The target was thioredoxin from Lactobacillaceae.

Target sequence: MVEEINDKSFENETSEGVVLTDFWATWCGPCKMQSPVIDQLSQEMDDVKFTSVDVDQNQDLAKDLGIMAIPTLIIKKDGKIVDRLTGYTPKEKLEEILDQYTD

Starting antibody Fv, with the heavy chain (HC) and light chain (LC) each numbered sequentially: VH: QVQLQESGPGLVKPSQTLSLTCSFSGFSLSDKSVGVGWIRQPSGKGLEWLAHIIHRDWEAYNPSLKSRLTISKDTSKNQVSLKITSVTAADTAVYFCARFDGENFLFGSWGQGTLVTVSS VL: DIQMTQSTSSLSASVGDRVTITCRASQSPGDFLNWYQQKPGKAVKLLIYWADKLHSGVPSRFSGSGSGTDYTLTISSLQQEDFATYFCQQNLFQENTFGQGTKLEIK

Computed backbone of the complex, before any changes:
Amino acid sequence: MVEEINDKSFENETSEGVVLTDFWATWCGPCKMQSPVIDQLSQEMDDVKFTSVDVDQNQDLAKDLGIMAIPTLIIKKDGKIVDRLTGYTPKEKLEEILDQYTD
Amino acid sequence: QVQLQESGPGLVKPSQTLSLTCSFSGFSLSDKSVGVGWIRQPSGKGLEWLAHIIHRDWEAYNPSLKSRLTISKDTSKNQVSLKITSVTAADTAVYFCARFDGENFLFGSWGQGTLVTVSS
Amino acid sequence: DIQMTQSTSSLSASVGDRVTITCRASQSPGDFLNWYQQKPGKAVKLLIYWADKLHSGVPSRFSGSGSGTDYTLTISSLQQEDFATYFCQQNLFQENTFGQGTKLEIK
């Protein structure tokens, strides 16, 4: 299950374990292709928390994180950013990347 | 009707900064999903993407050239500028600007290009 | 970085022929592969985006296909005006990379 979060909840919701955050906007075609992949993985990978942020509704957070393109996937482990993926990431590649951090 | 026009110096000496301007009409950079990018083509060679910029000064650069590139916009003038520092003969090319479609990640409308020669 | 290779730099065909131009990626760009047409003295034109989608105003004789690392542009019945250089381009991870181009010459 992908949880939509915001400027206020981001730090708390991404502070523990392996967390992926999908930064997106409604006008972004590639984001619409990325979302089903994220939804699918959220049902398959119990050891990763999946979240999303609408950058148009959360401009300060996007700016603070240096988001300059979407979709952008930020991966945190125990509150620390360990990876940043810009542009569309296919399911198999994303699963591979997330597996690096879940052990 | 979307139109883009490049302007530049034509000739630049080695080690100087190359400055290019793209003037466009038929769209605005106030649109969140739209940008302008720069692509170059050395004589007899393929196309090389340099940079693009969209709304809120979201910028992307070719990683191999990033340290030498600066892209900027003037939304009220419908202009986008590119600077390339410390030019060498390898920077001799036709320079194109193009409308970047952030919705589909493509360059849909291109200018005609402007030749820049780096020579002493 | 994803490297894009168009192994054929030039090919010749006659008006009416079916022409296929190929492009290979060093790793899969997924659907984020576009095709462009360049004619001397003319602005570059987008033909195909997202591997197989025809850009507005492009004749239906043009089509794109492919998946994984291998992509093709097909012209089903070559016309005189199709003499041009064709470039593939990937945009996965928003690091735009173009192939070297394939020049199509009409016999």

Every structure and every effect on binding reported here came from computation, not experiment.

Trial 1 made the replacement HC W58M, and the target was predicted to be held more weakly. In the parent sequence, this CDR-H2 tryptophan lay against target V55, M68, A69 and I70 and hydrogen-bonded to the I67 backbone. Methionine could not be placed reliably, but it lacks the broad ring and NH donor that probably suited this patch.

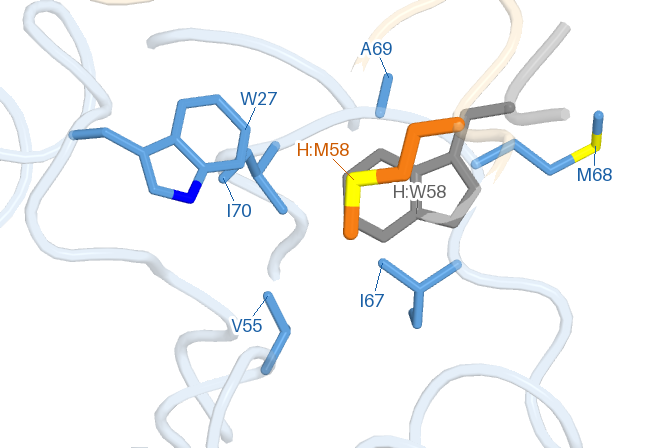
HC W58M near target V55 and I67–I70, with the old side chain gray, the new one orange and target residues blue. Here and below, any dashes link polar atoms that lie close in one sampled model; a bond that most other predictions lack is treated as absent in the text.

With HC E103K in trial 2, the binder was modelled to bind more loosely. The CDR-H3 glutamate had formed a backbone-to-backbone hydrogen bond with target G29. Lysine could in principle do the same, so the reversed charge may have been responsible, though its position was uncertain.

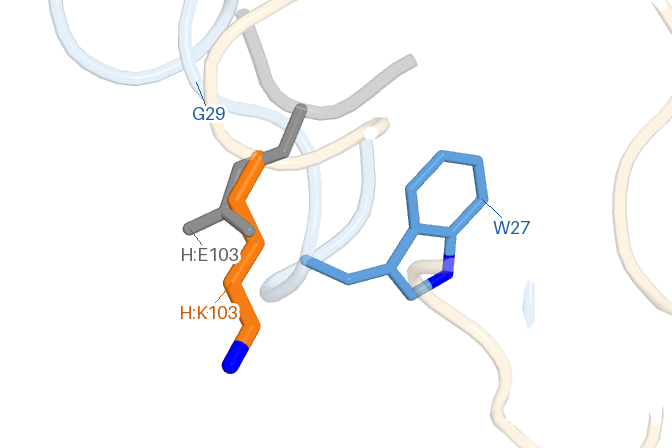
HC E103K beside target W27 and G29.

In trial 3, the HC W58K variant's predicted affinity sank below that of the parent sequence. No dependable structure emerged, but a charged amine seemed a poor substitute for an indole against the nonpolar side chains of target V55, M68 and I70.

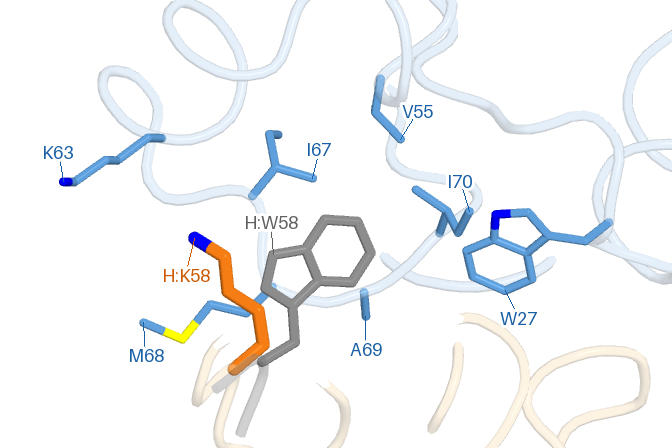
HC W58K, overlaid on the earlier pose, with target V55, K63 and I67–I70.

Trial 4 combined HC W58E + LC F32L + LC W50S, and the binder was expected to bind worse. LC F32 in CDR-L1 had touched target P30, M33 and Y88, while LC W50 in CDR-L2 had covered target G29, P30 and M33. Three aromatic rings left together and the new geometry was unresolved, so no single replacement could be blamed.

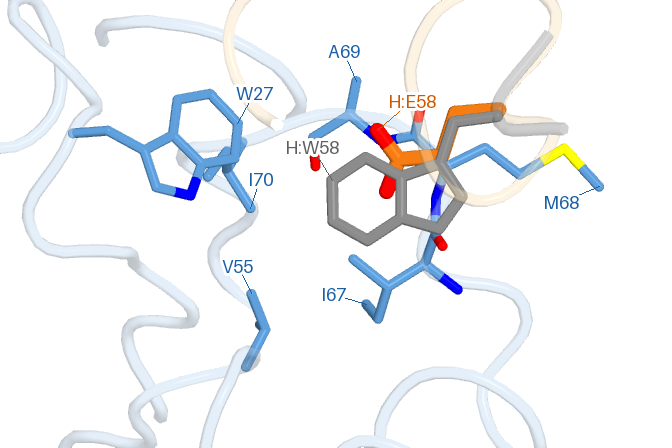
HC W58E, overlaid on the earlier pose, with target V55 and I67–I70.

Under HC I54T + HC F105R + LC L92G in trial 5, the computed hold on the target weakened. HC I54 had only grazed target W27, but HC F105 had rested on target P30 and P71, and LC L92 on target Y88. Lost hydrophobic packing was a plausible cause, with no trustworthy model to confirm it.

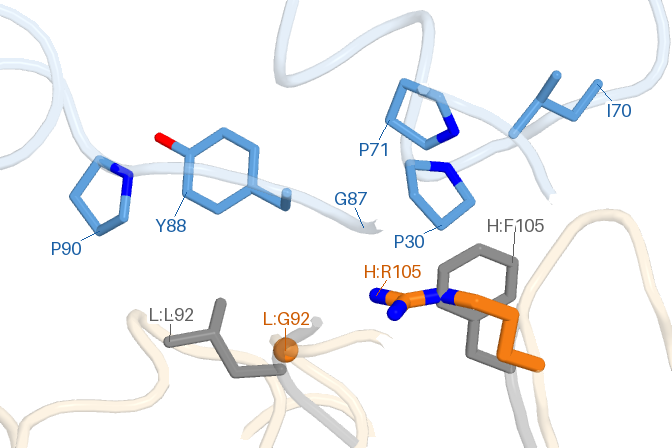
HC F105R + LC L92G, overlaid on the earlier pose, with target P30, P71 and Y88.

Once HC W58L was introduced in trial 6, predicted binding loosened. Leucine's contacts could not be assigned. Because it is nonpolar yet fell short, as methionine had, hydrophobicity alone appeared insufficient at this position.

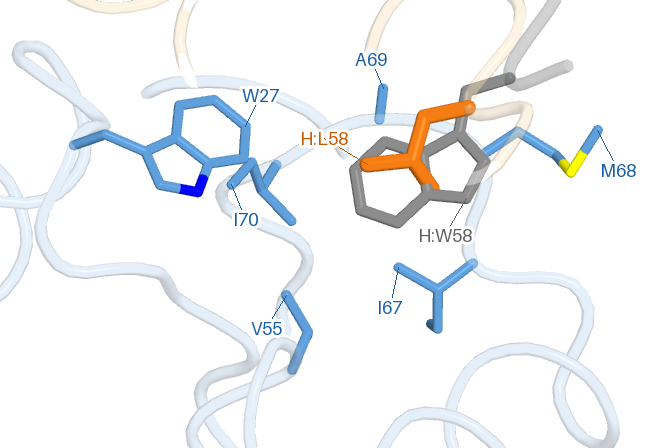
HC W58L near target W27, V55 and I67–I70.

For HC W58F + HC E103K + LC Q94F in trial 7, modelled affinity fell below that of the parent sequence. LC Q94 had lain against target A69 and T86, and none of the new residues was placed with confidence. Phenylalanine at HC 58 could not donate the hydrogen bond to target I67, but HC E103K had already been unfavorable alone, so the cause remained ambiguous.

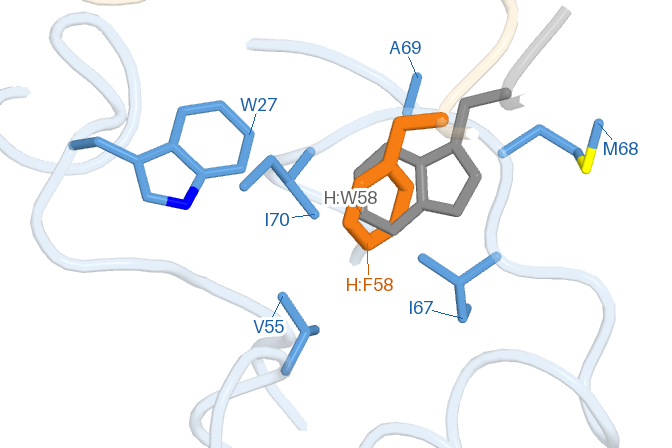
HC W58F near target V55 and I67–I70.

When HC F105R was made alone in trial 8, the binder was predicted to bind worse. Aromatic rings stack well against prolines such as target P30 and P71. A flexible, charged arginine probably matched them less well, although where it settled was unclear.

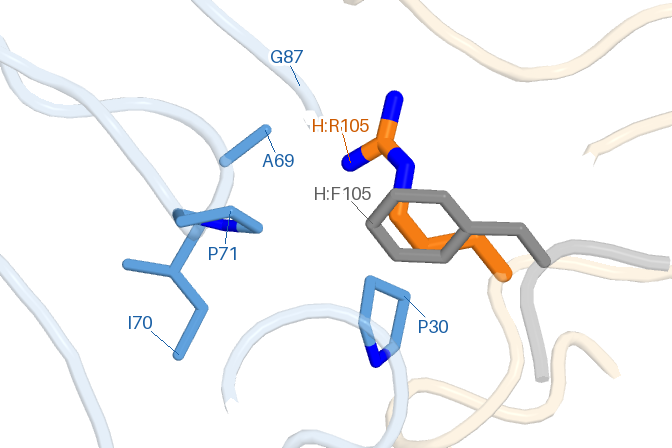
HC F105R with target P30, I70 and P71.

With LC F93L in trial 9, the target was expected to be held about equally tightly, and the parent sequence was retained. This CDR-L3 phenylalanine had touched target T86 and shared a main-chain hydrogen bond with it. Such a bond needs no particular side chain, which might explain the tolerance, but leucine's placement was uncertain.

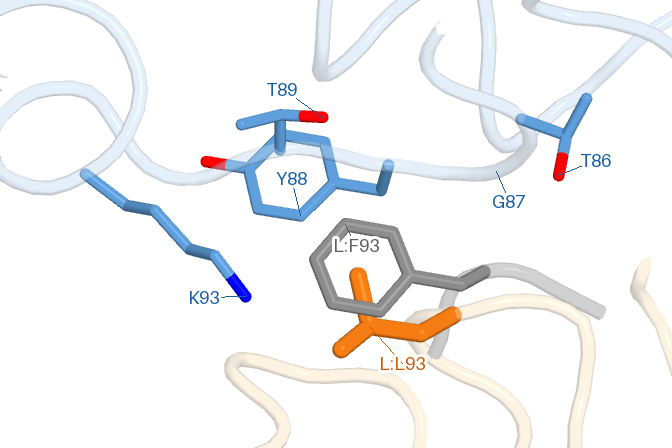
LC F93L beside target T86, G87 and Y88.

Trial 10 introduced LC F32Y, and modelled binding became looser. Only a hydroxyl was added to the ring that had met target P30, M33 and Y88. It may have been crowded or buried without a partner, though the structure was too doubtful to tell.

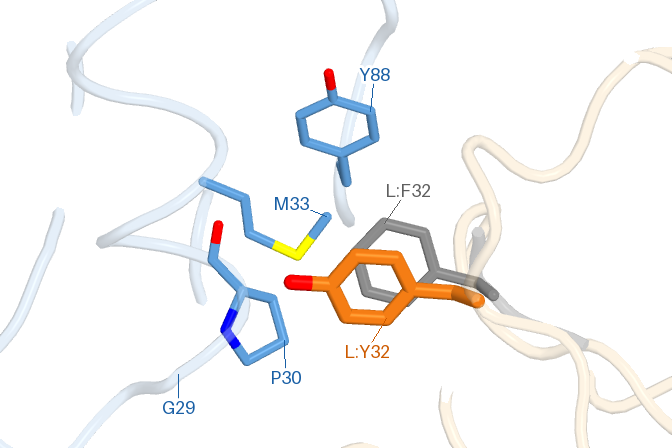
LC F32Y, overlaid on the earlier pose, with target P30, M33 and Y88.

In trial 11, the HC W58V variant's computed affinity dropped below that of the parent sequence, which was still the starting design. Valine had no reliable placement, and was presumably too short to span target V55 and M68–I70 as tryptophan had.

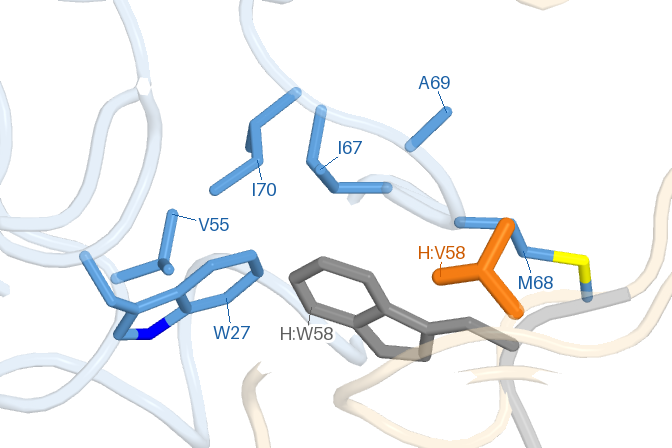
HC W58V, overlaid on the earlier pose, with target V55 and I67–I70.

When HC G102Y was made in trial 12, the binder was predicted to bind far better, and this variant became the parent sequence. The CDR-H3 glycine had only brushed target W27 and P30. Tyrosine packed against target W27, C28 and I70 and hydrogen-bonded to the I70 backbone, apparently filling vacant space while satisfying a polar group. HC I54 and HC W58 also gained packing against target W27, whereas HC S33 lost it and LC W50 drew away from target G29 and P30.

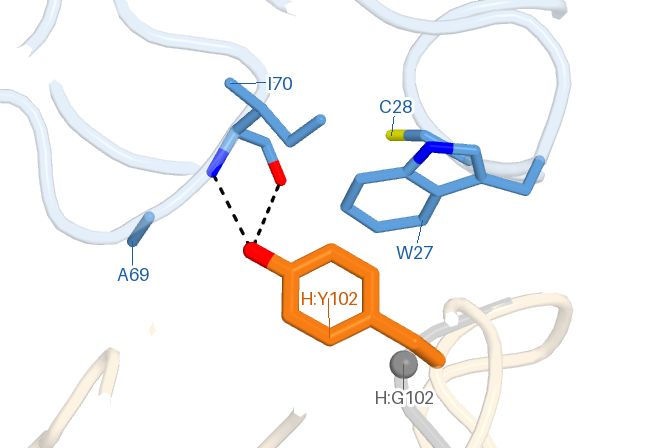
HC G102Y among target W27, C28, A69 and I70.

With HC S33G in trial 13, the target was predicted to be held more tightly, and the replacement was carried forward. Both residues made only marginal contact with target W27 from CDR-H1. Elsewhere, HC H55 and HC R56 closed onto target W27, HC R56 hydrogen-bonded to the target V55 backbone, and LC Q94 lost its packing with target T86. Glycine probably acted indirectly, giving CDR-H2 room to settle.

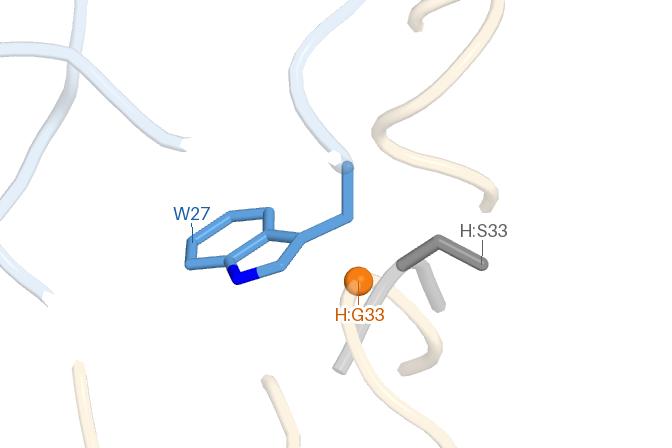
HC S33G beside target W27.

After HC R56M in trial 14, the binder was modelled to bind much as before, so the parent sequence stood. Arginine had contacted target W27 and V55, with a hydrogen bond to the V55 backbone and a salt bridge to target D56. Methionine simply lay against target W27 and Q59. Those polar bonds therefore seemed to add little net benefit, or were offset by the new packing.

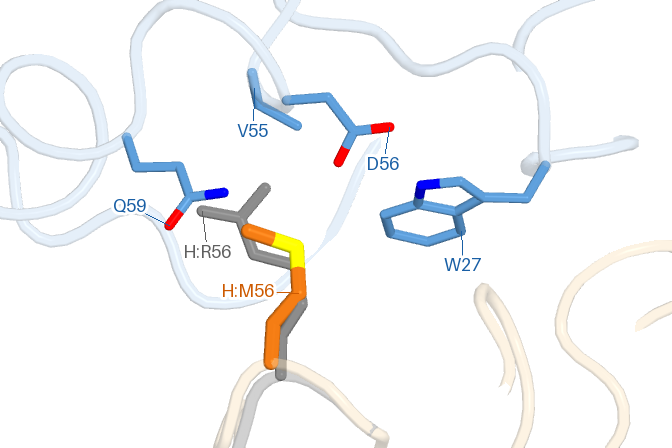
HC R56M with target W27, V55, D56 and Q59.

In trial 15, the HC Y102K variant's predicted affinity sank far below that of the parent sequence. Lysine scarcely reached target W27, giving up tyrosine's packing on W27, C28 and I70 and its hydrogen bonds to the target backbone at G29 and I70. HC R56 also lost packing against target W27 and V55, and new contacts elsewhere, such as LC L92 with target P30, evidently did not compensate. Together with the glycine result, this suggested that the site needed the ring and its hydroxyl rather than mere length.

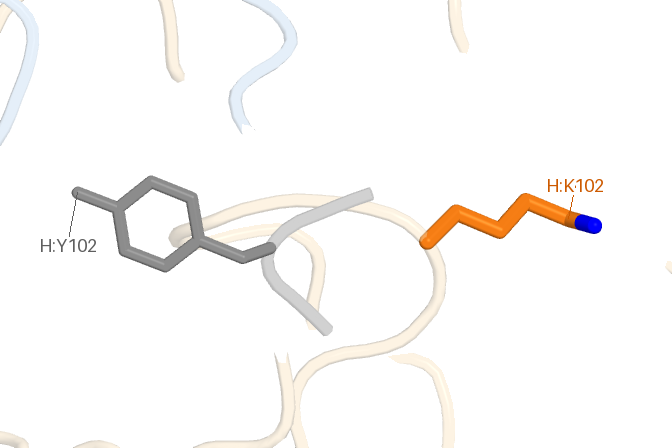
HC Y102K, with the old binder overlaid on the new pose and no target residue near enough to draw.

Trial 16 made HC R56T + HC E103S + HC F105Y, and the binder was expected to bind better, so all three were kept. Threonine retained only the packing against target W27. Serine sat loosely near target W27, G29 and P30, without glutamate's main-chain hydrogen bonds to W27 and G29 or its salt bridge to target K32. Tyrosine stayed on target P30 and added a hydrogen bond to the target I70 backbone. That bond may have outweighed the losses, but no replacement was tested separately.

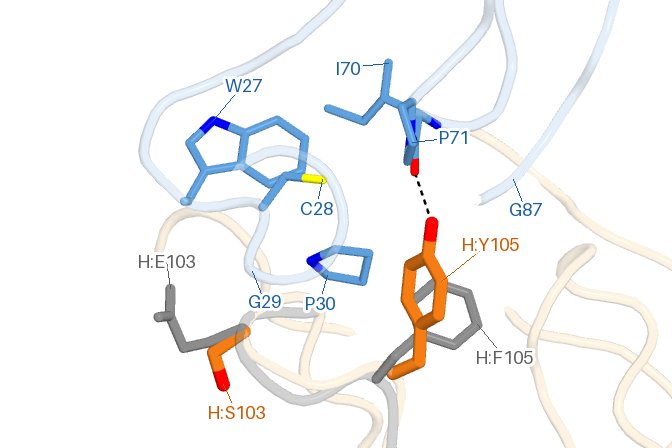
HC E103S + HC F105Y with target W27, G29, P30 and I70.

The best design overall carried HC S33G + HC R56T + HC G102Y + HC E103S + HC F105Y. Its interface was modelled with confidence, and it was predicted to bind far better than the start.

Final sequence: VH: QVQLQESGPGLVKPSQTLSLTCSFSGFSLSDKGVGVGWIRQPSGKGLEWLAHIIHTDWEAYNPSLKSRLTISKDTSKNQVSLKITSVTAADTAVYFCARFDYSNYLFGSWGQGTLVTVSS VL: DIQMTQSTSSLSASVGDRVTITCRASQSPGDFLNWYQQKPGKAVKLLIYWADKLHSGVPSRFSGSGSGTDYTLTISSLQQEDFATYFCQQNLFQENTFGQGTKLEIK

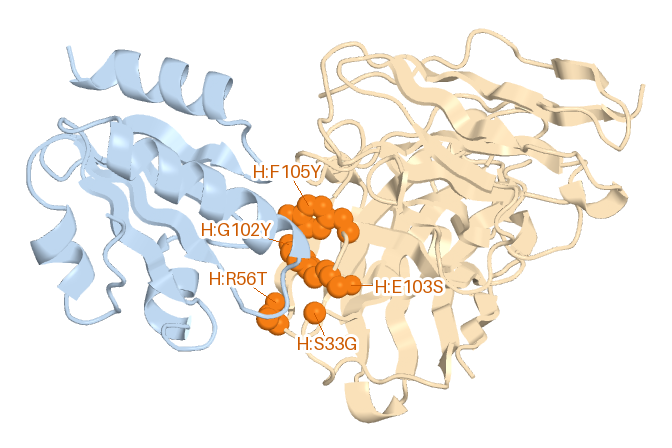
The whole final complex, with the target pale blue, the binder pale orange and side chains that differ from the start as orange spheres.

Against this target, the predictions favored aromatic side chains that covered nonpolar loop surface while hydrogen-bonding to its backbone. HC W58 did so around target V55 and I67–I70, and HC Y102 at target W27, C28 and I70. HC Y105 followed the same pattern at target P30 and I70, although it was tested only in combination. Glycine was preferred to serine at HC 33, and HC K32, I54, H55 and T56 surrounded target W27, with HC K32 also forming a salt bridge to target D56. Hydrophobic LC F32, W50 and L92 together covered target P30, M33 and Y88, while HC 56 and LC 93 tolerated change. The predictions argued against replacing HC W58, leaving glycine at HC 102, adding a hydroxyl to LC F32, or placing a positive charge at HC 102, 103 or 105.